Client: The target is a DUF3244 domain-containing protein from a Flavobacteriaceae bacterium, possibly just one domain of it: MKKLLLIGFIFFAVISSGFSKSGLTIPVNQTFILGELNAKNYSAEFANVSEFKVLITIQSKTSAQILNELELQPNQKIKLFISKDEIAYFKNDNEQVVKVSLDLNKGVEGMRYIKEK

The starting binder is a nanobody, numbered sequentially along its chain: QVQLQESGGGLVQPGGSLRLSCAASGRSSRFYDDGWFRQAPGKGREFVASITSDDGSTDYTDSVKGRFTISRDNAKNTMYLQMNNLKPEDTATYYCARSDFISDIPSESLYRHWGQGTQVTVSS

Structure prediction before any mutation:
């Protein structure tokens, strides 16, 4: 099939002096990566605005140690502090697209998608 | 790493009171939830109460509302569960737990750090 739509360009929410709020759409069998190139600590709110769970993993950049894992349930919101030495992964292992709202207290560098399977 | 240590469990008669303590040590995330869970023999572990690190918002399972009160002393990094009007169905091992984030919907799977548990037995 040559018509796979890669839905993955997040608006660059913004190298700005203020808060950054974005809608994230994660295609089937993909993982969104947050903070891969980021050099600053930040706070974040993640809200699952879809009907399916999203697997979130927080991993150390240097040791590759998994620091936290959780399933973000439909309509669930979490607030957390993320270190400059950490990466957040949002994995969609559902058969449907999932959507996550990101509310970040500053711009975060190193956002991209990867295909997991 | 966060370490959690419960204390204050024991044997009490129906209608009695106990106060559980959970002392935390080690490094915590800036945002976290503290919670109490309990597990009766042959049952799954169930949510009892939680308190958030940012504004101290609390939540309780329905069966303990009006009888149990969660609180926290930030200076001592210790949380408490005041249990009044205890009933035989409150008999369980009580666990304190801490997450590395604040959630609007409490769930056992969100808590990464756990104490070893303290026994509460309500019996005549």
């Amino acid at each position: 099939m040559k018509k796979l739509l890669l839905i993955g360009f997040i608006f660059f929410a913004v190298i700005s002096s203020g808060f950054s709020k974005s809608g994230l759409t994660i295609p089937v069998n993909q993982t969104f990566i947050l903070g891969e190139l980021n050099a600053k600590n930040y706070s974040a709110e993640f809200a699952n605005v879809s009907e399916f769970k999203v697997l979130i993993t927080i991993q150390s950049k240097t040791s590759a140690q998994i620091l936290n894992e959780l399933e973000l349930q439909p309509n669930q919101k979490i607030k957390l502090f993320i270190s400059k030495d950490e990466i957040a992964y949002f994995k969609n292992d559902n058969e449907q697209v999932v959507k996550v709202s990101l509310d970040l207290n500053k711009g975060v560098e190193g956002m991209r998608y990867i295909k997991e399977k | 790493q966060v370490q959690l240590q419960e204390s204050g469990g024991g044997l009490v008669q129906p209608g009695g009171s106990l106060r559980l303590s959970c002392a935390a040590s080690g490094r915590s995330s800036r945002f976290y939830d503290d919670g109490w869970f309990r597990q009766a023999p042959g049952k799954g572990r169930e949510f009892v109460a939680s308190i958030t690190s940012d504004d101290g918002s609390t939540d309780y399972t329905d069966s303990v509302k009006g009888r149990f009160t969660i609180s926290r002393d930030n200076a001592k990094n210790t949380m408490y569960l005041q249990m009044n009007n205890l009933k035989p169905e409150d008999t369980a091992t009580y666990y304190c737990a801490r997450s590395d984030f604040i959630s609007d919907i409490p769930s056992e799977s969100l808590y990464r750090h756990w104490g070893q548990g303290t026994q509460v037995t309500v019996s005549s």

Where do they meet?

Consultant: Every structure and outcome here is computed, not measured. The site consists mostly of strands, including the target's Asn68 to Leu70 and Gln76 to Phe81. The binder's CDR3 pairs backbone to backbone with Lys77 and Lys79, while its Phe101 lies against the target's Leu70, Ile78 and Leu80. CDR1 rests on the target's Phe81, and Asp54 in CDR2 forms a salt bridge with Lys79.

Client: What happens with D54G in CDR2 and D104S in CDR3?

Consultant: Predicted affinity falls. The binder's Asp54 pairs with the target's Lys79, and its Asp104 hydrogen-bonds to the backbone of Lys77. The mutant has no reliable placement. Removing two negative charges beside lysines may matter, but the effects can't be separated.

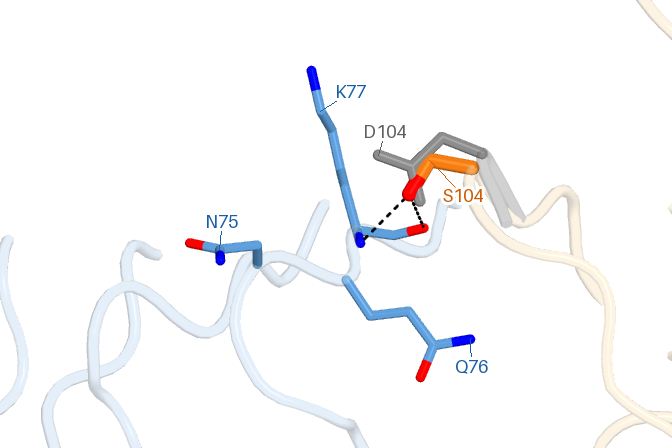
D104S near the target's Asn75, Gln76 and Lys77, with the old side chain gray, the new one orange and target residues blue. Dashes in these pictures mark polar contacts in a single prediction; the description keeps to bonds found in a majority of the models.

Client: How about S103H with L110W, both in CDR3?

Consultant: This mutant scores far below the starting design. The binder's Ser103 hydrogen-bonds to the target's Gln76, and Leu110 sits against Leu70. With two bulky rings there, the model finds no convincing arrangement, perhaps because one or both crowd the interface.

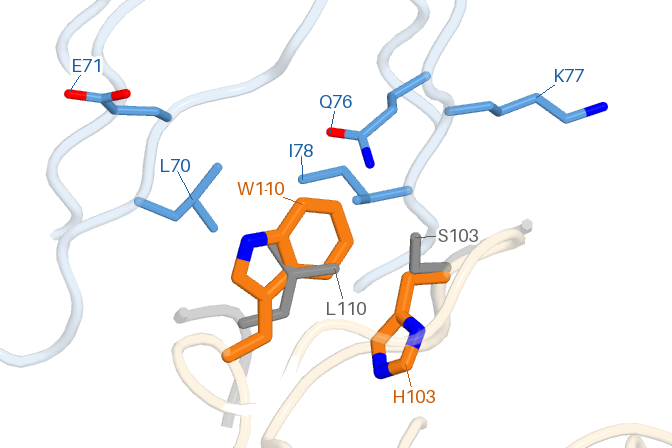
L110W and S103H beside the target's Leu70, Gln76 and Ile78.

Client: And S29P in CDR1 with L110R?

Consultant: The pair is computed to be unfavorable. Ser29 grazes the target's Phe81 and Leu110 meets Leu70, but neither replacement keeps a consistent contact. The binder's Ile105 also loses its backbone hydrogen bond to Gln76, though Arg112 gains a bond to Asn68. Arginine may suit a leucine neighbor poorly, or proline may constrain CDR1.

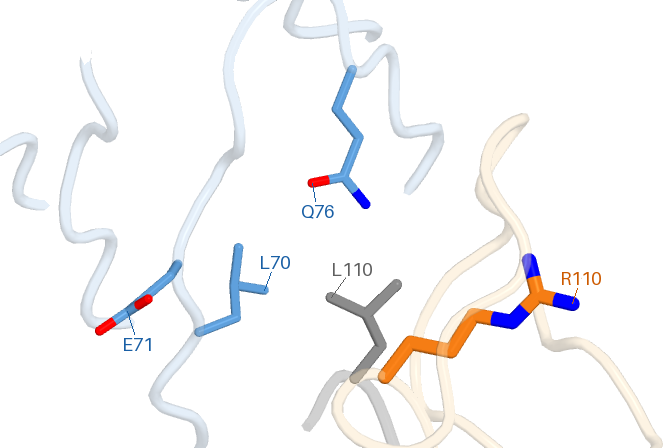
L110R with the target's Leu70, Glu71 and Gln76.

Client: What do D100E and S103V do in CDR3?

Consultant: They are predicted to diminish binding. The binder's Asp100 and Ser103 hydrogen-bond to the target's Asn68 and Gln76, respectively. The longer Glu100 only brushes Asn68, while Val103, lacking a hydroxyl, just skims Lys77 and Ile78. Ile105 also comes away from Gln76. Either lost bond could contribute.

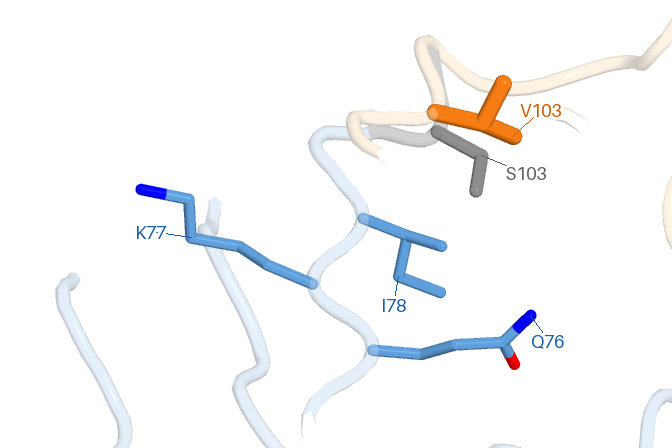
S103V alongside the target's Gln76, Lys77 and Ile78.

Client: What about R112Y, late in CDR3?

Consultant: It scores below the starting design. Arginine lies against the target's Asn68, whereas tyrosine spreads over Leu67, Asn68 and Glu69. The wider contact doesn't explain the drop, though a positive charge may be useful near the acidic Glu69.

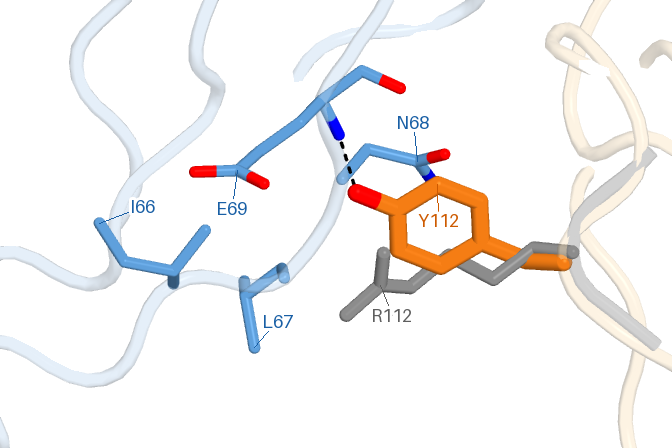
R112Y near the target's Leu67, Asn68 and Glu69.

Client: Suppose CDR3 takes I102P and I105L.

Consultant: Predicted affinity falls sharply. Ile102 pairs with the backbone of the target's Lys79, and Ile105 contacts Gln76, but the mutant can't be placed with confidence. Proline has no backbone NH to donate and fits strand pairing poorly, making it a plausible cause, although Leu105 may contribute.

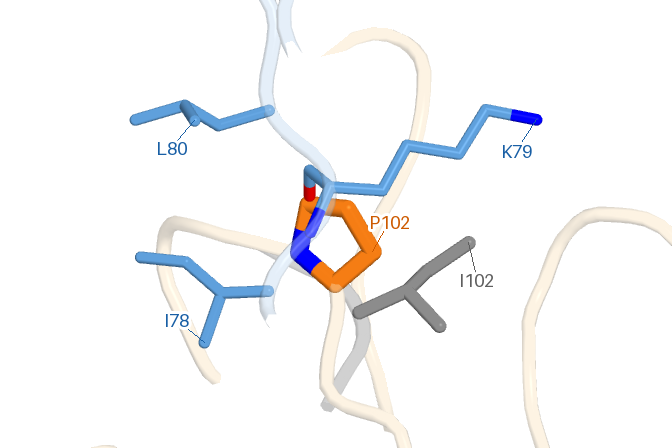
I102P, laid onto the earlier design's pose, with the target's Ile78, Lys79 and Leu80.

Client: How does S103D fare?

Consultant: It is predicted to be very damaging. Serine's hydrogen bond to the target's Gln76 gives way to an uncertain placement of the whole binder. Aspartate is polar too, but it is larger and can't donate a hydrogen bond, so this spot may need a small hydroxyl.

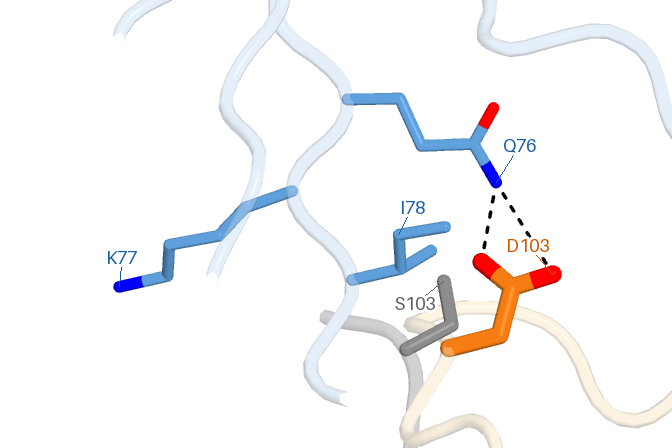
S103D beside the target's Gln76, Lys77 and Ile78.

Client: And L110I?

Consultant: That change is predicted to be tolerated, with no gain, so the start remains the best design so far. Isoleucine leaves the target's Leu70 and only grazes Gln76, and the binder's Ile105 loses its backbone bond to Gln76. Neither original contact appears essential.

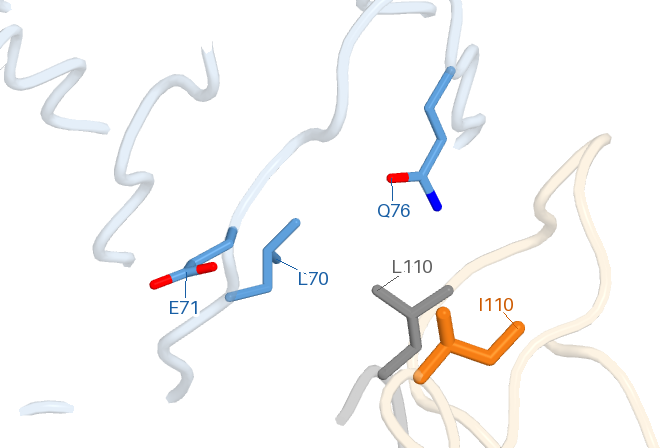
L110I near the target's Leu70, Glu71 and Gln76.

Client: What does I102M do?

Consultant: It scores about level with the start and isn't kept. Methionine preserves the backbone bond to the target's Lys79 and adds contact with that residue, while the binder's Asp54 loses its salt bridge to the same lysine. Gain and loss may cancel.

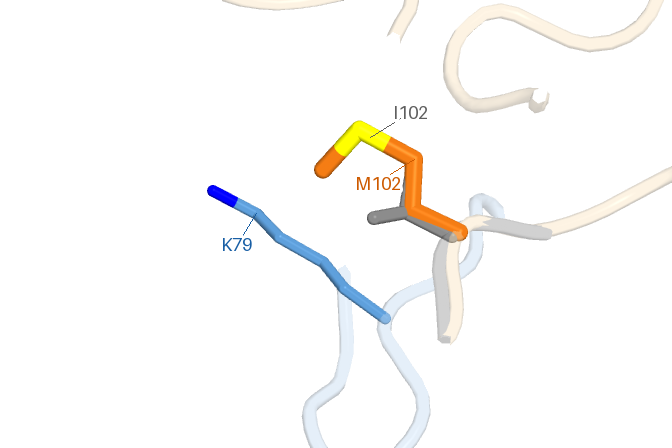
I102M with the target's Lys79.

Client: What about F31V in CDR1?

Consultant: It is predicted to boost binding and becomes the best design so far. Phenylalanine touches the target's Ser43, Lys79, Leu80 and Phe81, and valine keeps all but Ser43. The binder's Phe101 now also reaches Asn68, while Ile105 gives up its backbone bond to Gln76. A compact hydrophobic side chain may let the loops settle more comfortably.

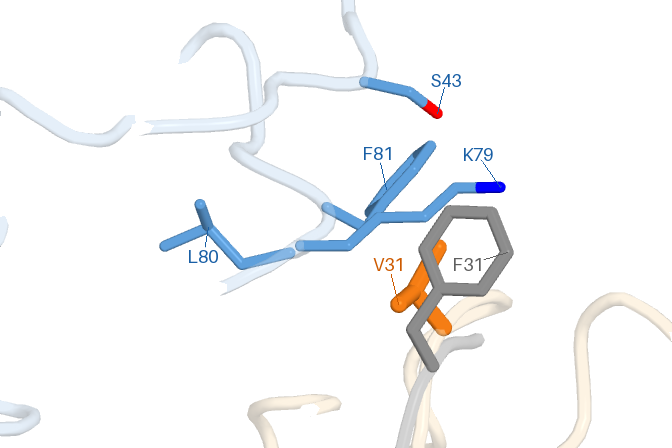
F31V against the target's Ser43, Lys79, Leu80 and Phe81.

Client: With Val31 in place, how does S103E do?

Consultant: Predicted affinity falls steeply. Where serine bonds to the target's Gln76, glutamate leaves the binder without a dependable placement. Histidine, valine and aspartate also appear in lower-scoring mutants, which suggests that both serine's size and its hydroxyl matter.

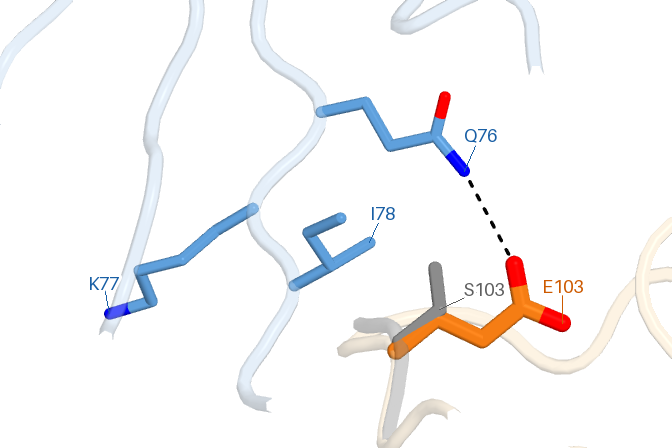
S103E next to the target's Gln76, Lys77 and Ile78.

Client: And R30M in CDR1?

Consultant: It is computed to be neutral and isn't carried forward. Methionine rests on the target's Phe81 just as arginine does, so this contact doesn't seem to need a positive charge.

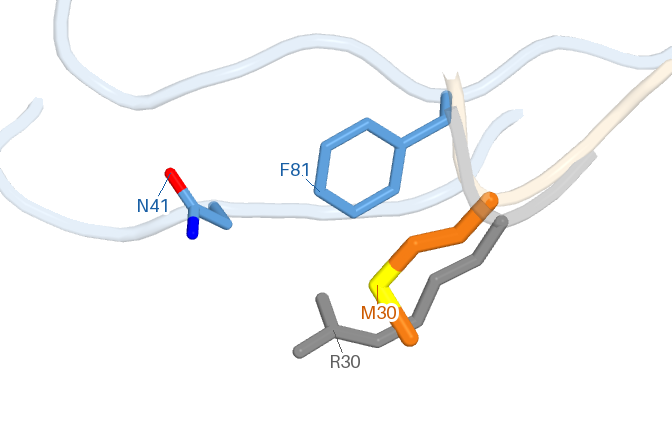
R30M near the target's Asn41 and Phe81.

Client: What comes of V31L together with D104T?

Consultant: The mutant scores far below the best design so far. Leucine keeps valine's contacts with the target's Lys79 and Leu80 but loses Phe81. Threonine still lies against Lys77 and pairs with its backbone, yet lacks the additional hydrogen bond that aspartate makes to that backbone. Either loss could be responsible.

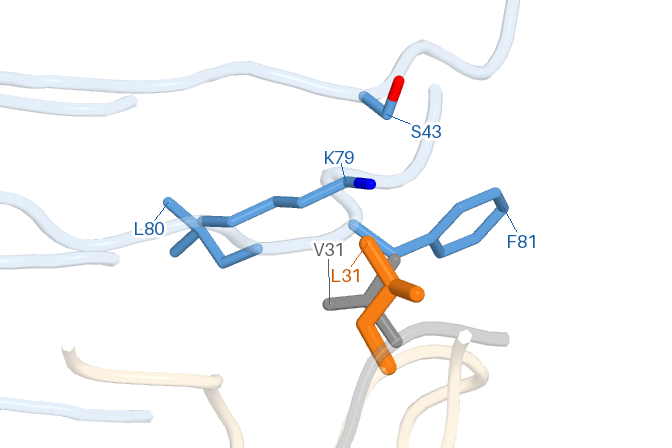
V31L with the target's Ser43, Lys79, Leu80 and Phe81.

Client: How about D104W on its own?

Consultant: It is computed to be strongly unfavorable. Aspartate bonds closely with the target's Lys77, whereas the tryptophan mutant finds no trustworthy arrangement. A large ring probably can't reproduce that side-chain hydrogen bond and may obstruct the strand pairing.

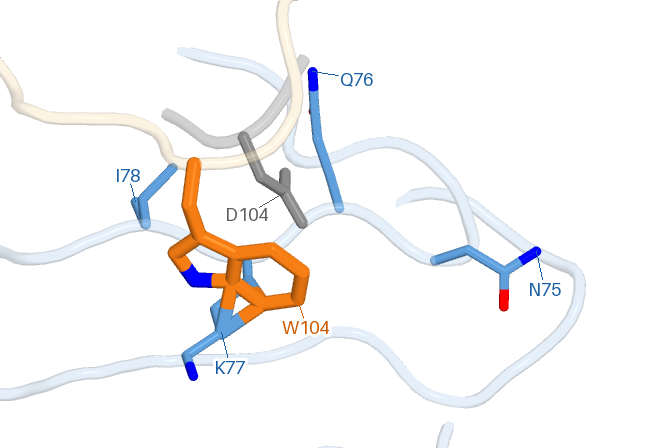
D104W beside the target's Asn75, Gln76, Lys77 and Ile78.

Client: What does I105G do?

Consultant: It is predicted to diminish binding. Isoleucine leans on the target's Gln76, and glycine makes no lasting contact. Removing the side chain takes away that packing and may also loosen CDR3.

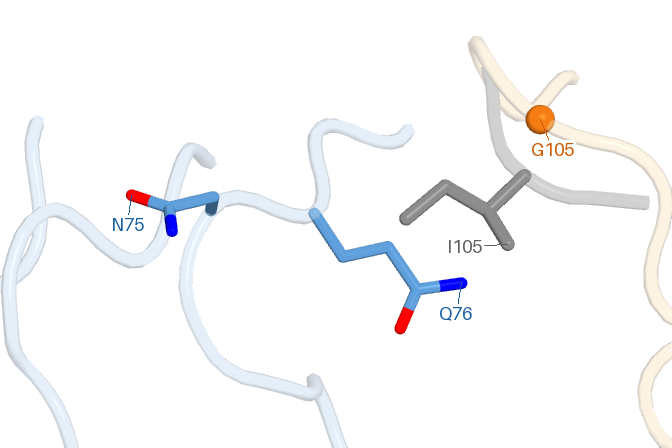
I105G near the target's Asn75 and Gln76.

Client: And D54E with F101Q?

Consultant: Together they are predicted to be severely damaging. The binder's Asp54 pairs with the target's Lys79, and Phe101 covers Asn68, Leu70, Ile78 and Leu80. The mutant's placement is unresolved. Glutamate keeps the charge, so putting polar glutamine on a hydrophobic patch is the likelier cause, though it isn't tested alone.

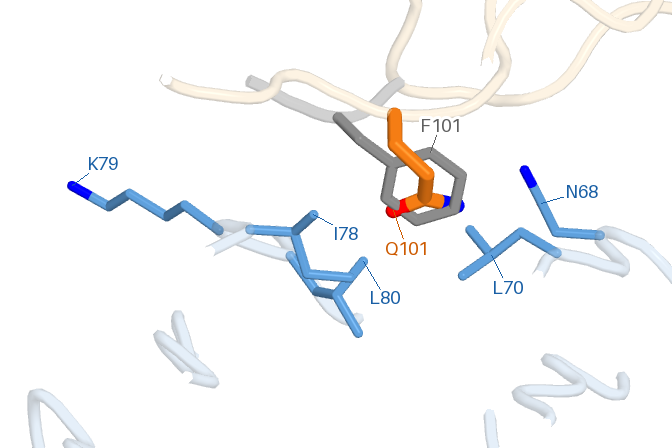
F101Q among the target's Asn68, Leu70, Ile78 and Leu80.

Client: What about R30N with D104S?

Consultant: Predicted affinity rises, and both changes are kept. Asn30 only brushes the target's Phe81, on which arginine rests. Ser104 retains all of aspartate's contacts with Lys77, including the additional backbone bond, and the binder's Arg112 gains a hydrogen bond to the backbone of Glu69. Neither change can take sole credit. Since D104S also appears in the lower-scoring D54G mutant, its effect may depend on context, or Gly54 may be the problem there.

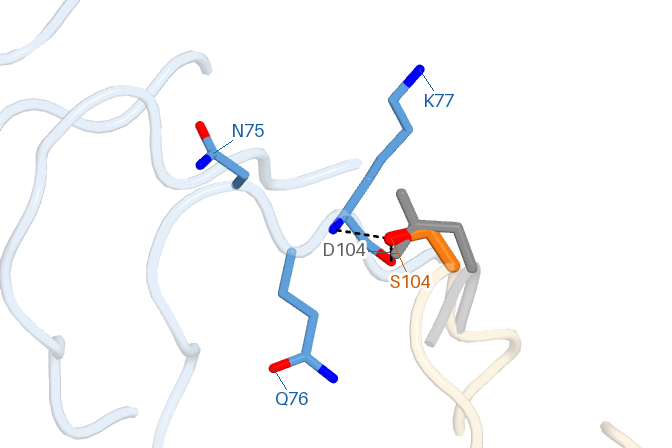
D104S with the target's Asn75, Gln76 and Lys77.

Client: Which design comes out best overall?

Consultant: The one carrying R30N, F31V and D104S. It scores far above the start, although its predicted interface is only moderately confident. Its sequence is: QVQLQESGGGLVQPGGSLRLSCAASGRSSNVYDDGWFRQAPGKGREFVASITSDDGSTDYTDSVKGRFTISRDNAKNTMYLQMNNLKPEDTATYYCARSDFISSIPSESLYRHWGQGTQVTVSS

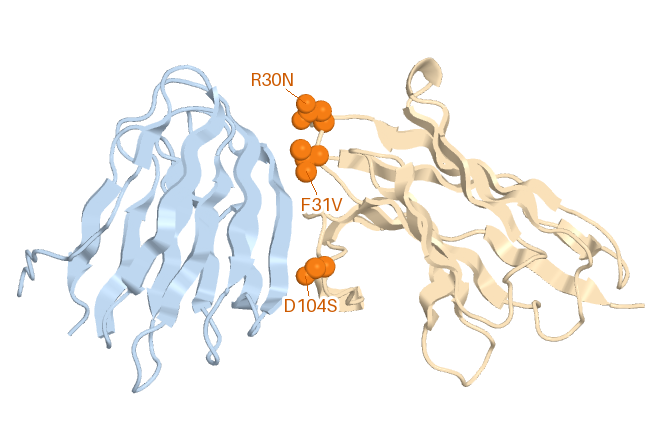
The final complex, with the target pale blue, the binder pale orange and side chains that differ from the start as orange spheres.

Client: So what does this target want from a binder?

Consultant: The predictions favor a CDR3 that pairs with the target's strand at Lys77 and Lys79, through binder positions 104 and 102. Position 102 accepts isoleucine or methionine, and position 104 appears to want a small polar side chain that bonds to the Lys77 backbone, as serine and aspartate do. Around these, the predictions favor Phe101 on the Leu70, Ile78 and Leu80 patch, with Ser103 and Ile105 at Gln76. Asp100 and Arg112 supply hydrogen bonds to Asn68, and tyrosine is a poorer choice than arginine at 112.

Outside CDR3, compact Val31 is preferred to phenylalanine against the target's Lys79 to Phe81, and the best design retains Asp54 opposite Lys79. Binder position 30 looks permissive, and 110 accepts leucine or isoleucine.

The clearest things to avoid are acidic residues at 103, tryptophan at 104 and glycine at 105. Proline at 102, glutamine at 101, and tryptophan or arginine at 110 are also suspect, though each appears only alongside another change.